# Fitting a minibinder to a DUF507 surface

How do you cover greasy side chains without stranding the charges beside them? That is the problem at this site on a bacterial DUF507 domain-containing protein, where leucines and isoleucines sit among glutamates and lysines.

Target: MISDDKASHLAHLALGALKKSPSCRFTEDDGKVLREIKRVVAAELLLESEIDKKVRAKLGSYSRQIVEGSPEWDVMYRKTAEEEQKKRAKP

Starting binder, 81 residues: SAERRREAALRFPPPAMADLVERYRRAMARFGVPPRVAYEGFLEAAEENLRELEAEGDERYDDDIVFLENLIRAIRKALAQ

The structures and binding outcomes here are predictions, with no affinity measurements behind them. Each round mutates the template, the best binder so far.

## Round 1: Y24V, V37W, A45W

Binder Y24 touches target I37, V37 meets target C24, and A45 faces target L13 and A14. What comes of shrinking the first and enlarging the others?

Prediction: Binding is far weaker, and the model cannot place the binder reliably. Tryptophan may overcrowd helix 3's contact face.

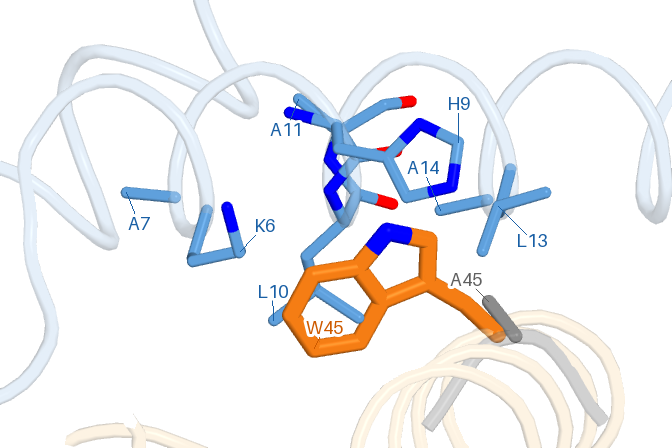
A45W overlaid on the earlier pose, with the old side chain gray, the new orange, and target residues including L13 and A14 blue. Dashes in these pictures mark polar contacts in a single prediction; the text counts only contacts that most of the models share.

## Round 2: R11Q, G32S, A38I, E48D

Binder R11 pairs with target E48, binder E48 rests against target L13, and G32 and A38 only graze the target. Does replacing them matter?

Prediction: Computed binding holds level, and the template stays. Q11 hydrogen-bonds to target M1's backbone, perhaps offsetting the lost salt bridge.

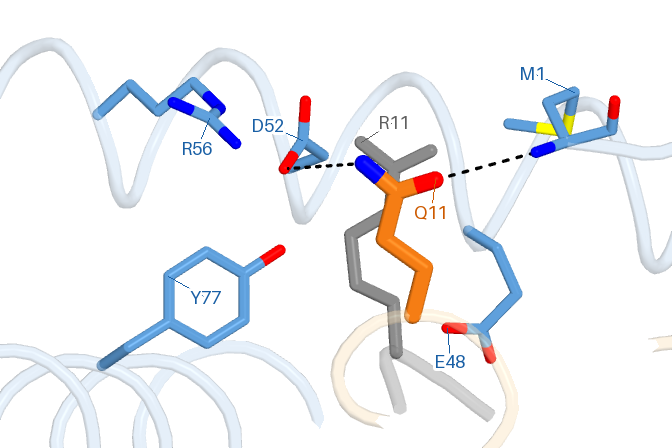
R11Q with target M1, E48 and Y77.

## Round 3: E7Y, L20V, M28W

Binder E7 has no steady partner, while on helix 2, L20 touches target V40 and E44, and M28 target V33 and I37. Does redistributing bulk help?

Prediction: The variant underperforms in silico. Y7 reaches target W73 and W28 adds target L18 and F26, but V20 loses target V40 and binder R11 its salt bridge, possibly outweighing those gains.

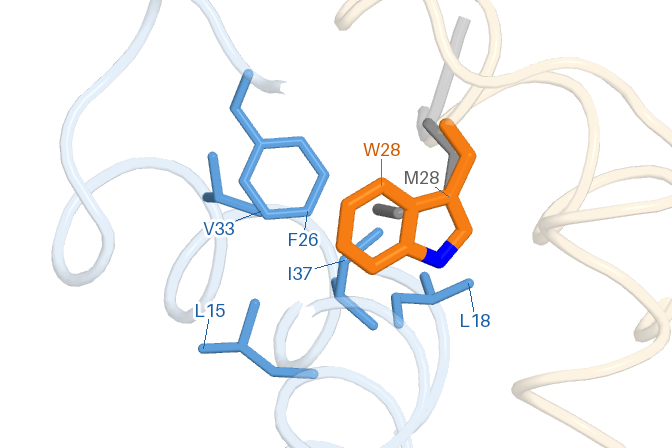
M28W with target L18, F26 and I37.

## Round 4: F42Y, D63M, D64Q

Binder F42 touches target L10, while helix 4's D63 and D64 meet the target's N-terminal residues. What if the ring gains a hydroxyl and both charges go?

Prediction: Binding is stronger, making this the template. Y42 and Q64 keep their predecessors' packing, and M63 only brushes target I2. Binder F12 and F67 now reach target L45, which may explain the gain.

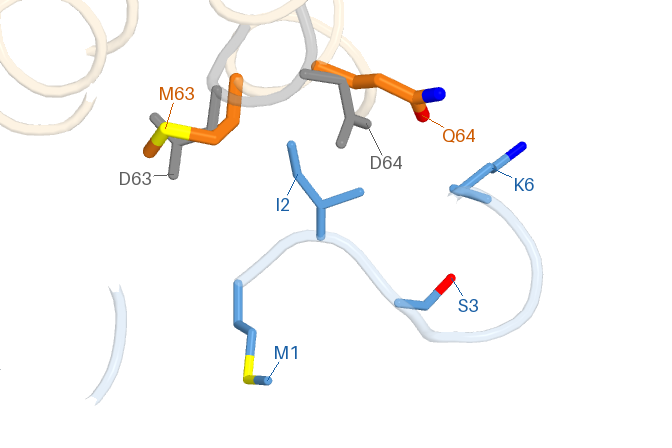
D64Q and D63M with target M1, I2 and K6.

## Round 5: E3S, M63E, Q64E

Binder E3 lacks a partner, M63 skims target I2, and Q64 lies against target I2 and K6. How do glutamates fare on helix 4?

Prediction: Computed binding goes up, and all three mutations carry forward. E63 hydrogen-bonds to target M1's backbone, while E64 stays against target K6. Glutamate may combine useful reach with a charge suited to the nearby amines.

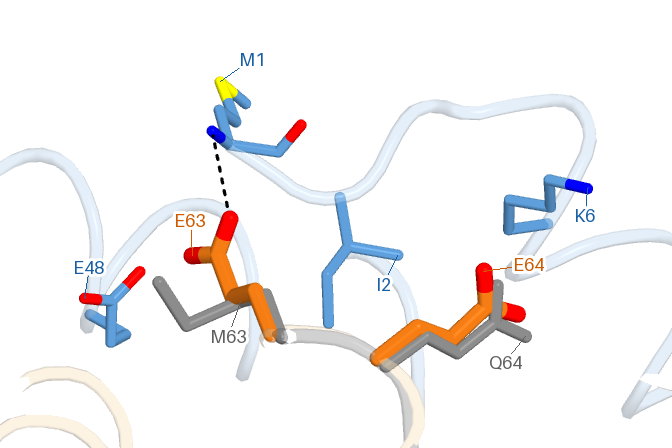
Q64E and M63E with target M1, I2 and K6.

## Round 6: L20Y, A46W, E64Q

Binder L20 contacts target V40 and E44, A46 grazes target L10, and E64 meets target I2 and K6. Is there room for two rings?

Prediction: The complex is greatly destabilized, although Y20 hydrogen-bonds to target E48 and W46 contacts target L10 and V41. The bulk may disturb packing elsewhere.

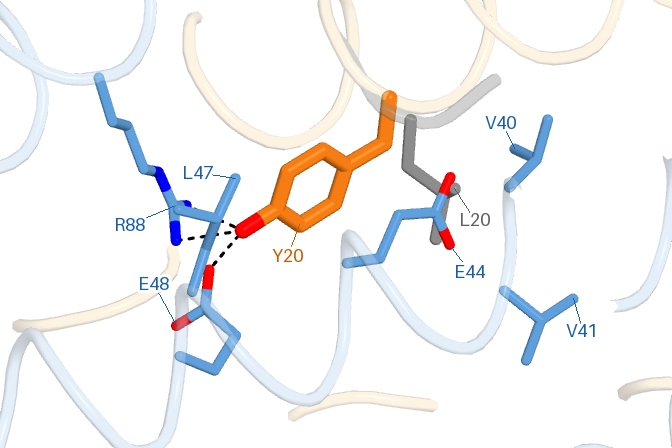
L20Y with target V40, E44 and E48.

## Round 7: L10A, L20F, M28L, E63D

Binder L10 leans on target D74, Y77 and R78, L20 and M28 line the target's V33–E44 stretch, and E63 holds target M1. Can they be resized?

Prediction: Binding is about the same, so the template stands. F20 adds target V41 and L28 swaps target V33 for L18, while A10 and D63 shed packing. These changes may cancel.

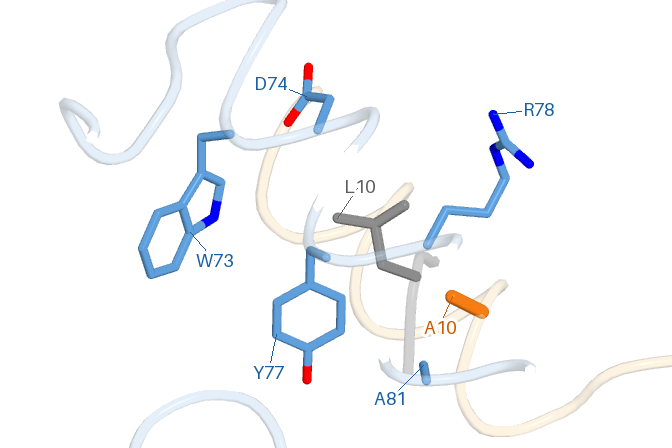
L10A with target D74, Y77 and R78.

## Round 8: L10A, F31V, V33I

Binder F31 spans target T27, E28, K32, V33 and E36, and binder V33 touches target C24 and F26. What happens when both change alongside L10A?

Prediction: Computed binding hardly moves, and nothing is carried forward. V31 loses a hydrogen bond to target T27, while I33 adds target L18, perhaps compensating.

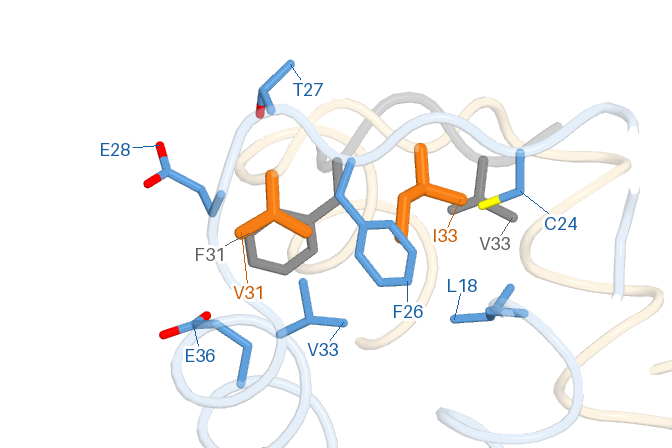
F31V and V33I with target L18, F26 and T27.

## Round 9: A16G, G41Y, E64K

Binder A16 skims target E44, G41 lies near target A14, A17 and L18, and E64 adjoins target K6. Are a new ring and a reversed charge tolerated?

Prediction: The variant is much less likely to bind, with no dependable pose. Crowding by Y41 and repulsion between K64 and target K6 are both plausible.

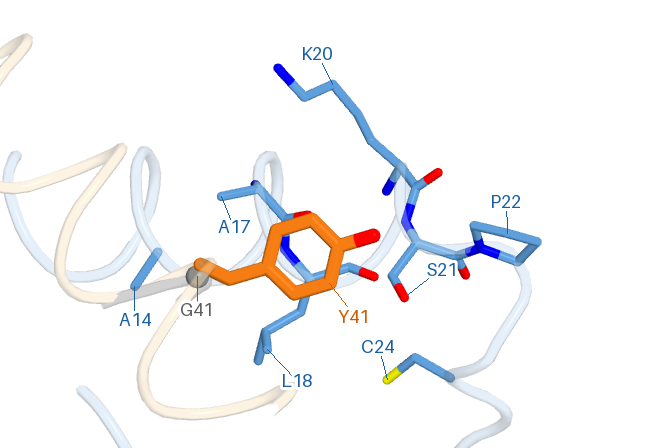
G41Y overlaid on the earlier pose, with target A14, A17 and L18.

## Round 10: A2P, L10A, P13N, F31S

Binder A2 and P13 lack steady contacts, L10 lies against target D74, Y77 and R78, and F31 covers the target's T27–E36 region. What does trimming the last two do?

Prediction: The variant outperforms in silico and becomes the template. S31 keeps the backbone hydrogen bonds to target T27 and adds a bond to target E28. Serine may suit this polar loop, though its effect is not isolated.

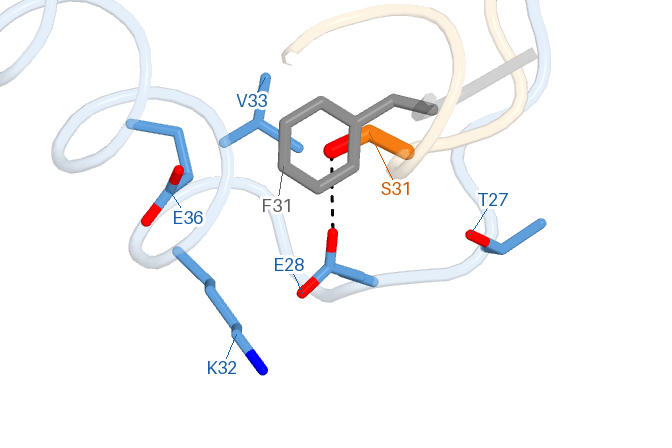
F31S with target T27 and E28.

## Round 11: S3R, L20Y, A46F

Binder S3 hydrogen-bonds to target D74, L20 touches target V40 and E44, and A46 sits near target L10. What if all three grow?

Prediction: Computed binding drops steeply. R3 pairs with target E68 but nears target R56, Y20 loses target V40, and F46 presses on target L10. As in round 6, rings at both 20 and 46 may fit poorly.

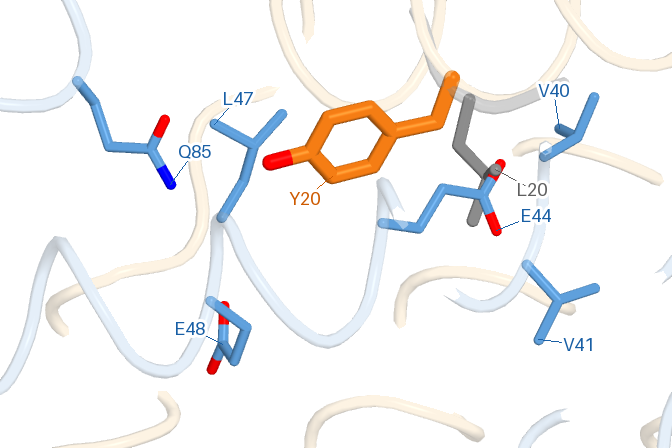
L20Y with target V40 and E44.

## Round 12: E7R, M17Y, S31V, V37A

Binder E7 now pairs with target R56, while M17, S31 and V37 meet target E44, E28 and C24, respectively. How do their replacements fare?

Prediction: Binding is much weaker. Y17 bonds to target E48, but R7 finds no partner, V31 cannot hydrogen-bond to target E28, and A37 makes only glancing contact. The losses probably add up.

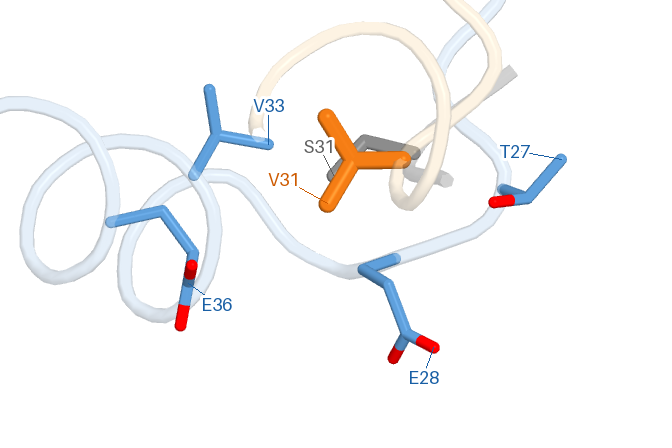
S31V with target T27, E28 and V33.

## Round 13: R11H, F12R, E52H

Binder R11 pairs with target D52, loop residue F12 nestles against target I2, L45 and E48, and E52 bonds to target H9. Can histidines and arginine substitute?

Prediction: The complex is strongly destabilized. Both histidines largely disengage, and R12 approaches the like-charged target R56. Losing a salt bridge and nonpolar packing together is a likely cause.

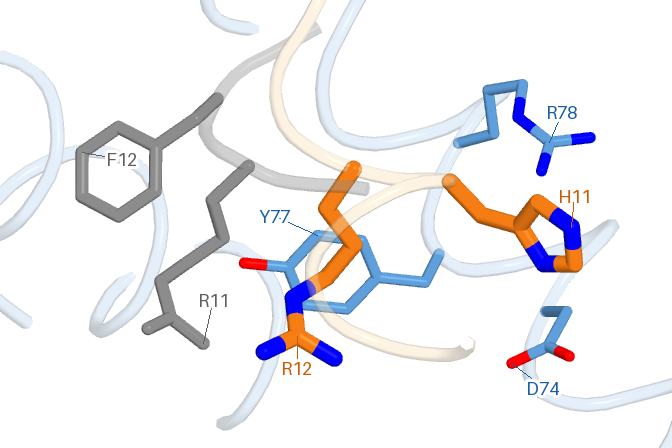
R11H and F12R with target D74, Y77 and R78, the old binder overlaid on the new pose.

## Round 14: L20W, F67I, L68V

Binder L20 touches target V40 and E44, while F67 and L68 share target L10. What follows from shifting bulk from helix 4 to helix 2?

Prediction: Binding is essentially unchanged, and the template stays. I67 and V68 release target L10, while W20 meets target V41 and E44. New helix 2 contacts with target K90 and P91 may compensate.

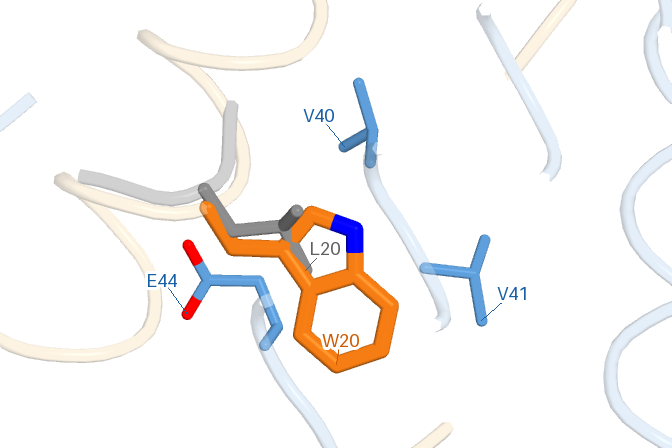
L20W with target V40, V41 and E44.

## Round 15: E7R, M17F, S31V, E63D

Binder E7, M17, S31 and E63 engage target R56, E44, E28 and M1, respectively. How does this combination do with binder V37 intact?

Prediction: It underperforms badly in silico. D63 keeps its hydrogen bond, but F17 disengages and R7 loses target R56. Round 12 shares E7R and S31V, casting suspicion on both without separating them.

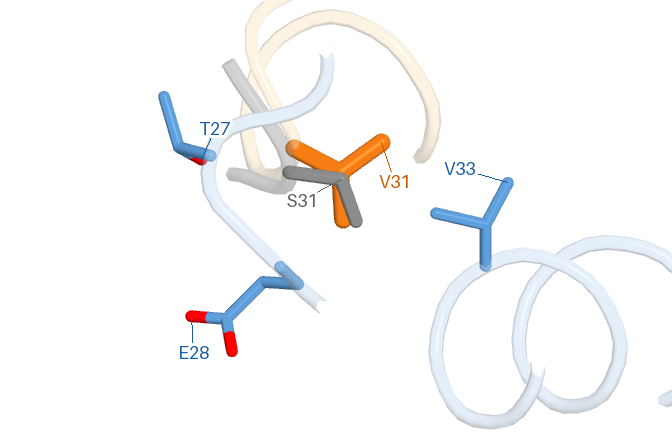
S31V with target T27, E28 and V33.

## Round 16: F12H, A16N, A45V

Binder F12 contacts target I2, L45 and E48, A16 brushes target E44, and A45 faces target L13 and A14. Do modest size changes register?

Prediction: Binding becomes far less likely, and the model settles on no trustworthy pose. V45 may crowd the target helix, or H12 may be too polar.

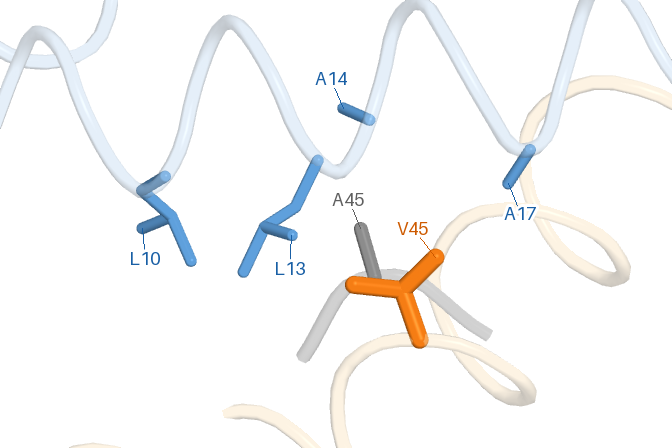
A45V with target L13 and A14.

## The resulting binder

The round 10 design is best overall, with far stronger predicted binding than the start. It carries A2P, E3S, L10A, P13N, F31S, F42Y, D63E and D64E.

Final sequence: SPSRRREAAARFNPPAMADLVERYRRAMARSGVPPRVAYEGYLEAAEENLRELEAEGDERYDEEIVFLENLIRAIRKALAQ

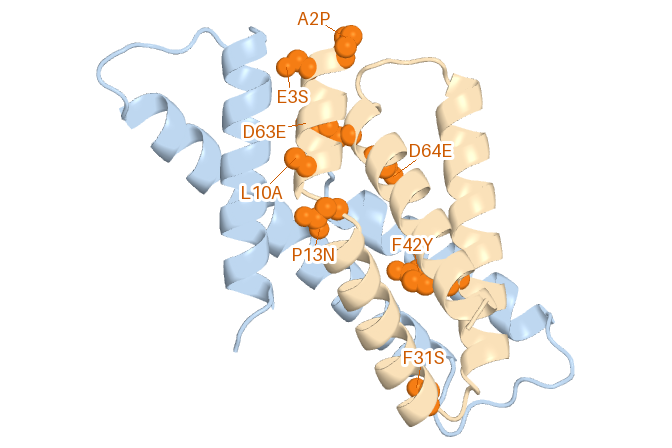
The final complex, target pale blue and binder pale orange, with side chains changed from the start as orange spheres.

## What this target wants

Mutations came in groups, so individual preferences are inferences. The predictions favor a nonpolar center: binder F12 against target I2 and L45, binder L20, Y24 and M28 along the target's V33–E44 stretch, and small residues at binder positions 41, 45 and 46.

Around it, they favor polar partners: E7 and R11 for target R56 and D52, S31 for target T27 and E28, and glutamates at 63 and 64 for target M1 and K6. They disfavor designs that add bulk to helix 3's contact face, put positive charge at binder position 7 or 64, or make position 12 polar.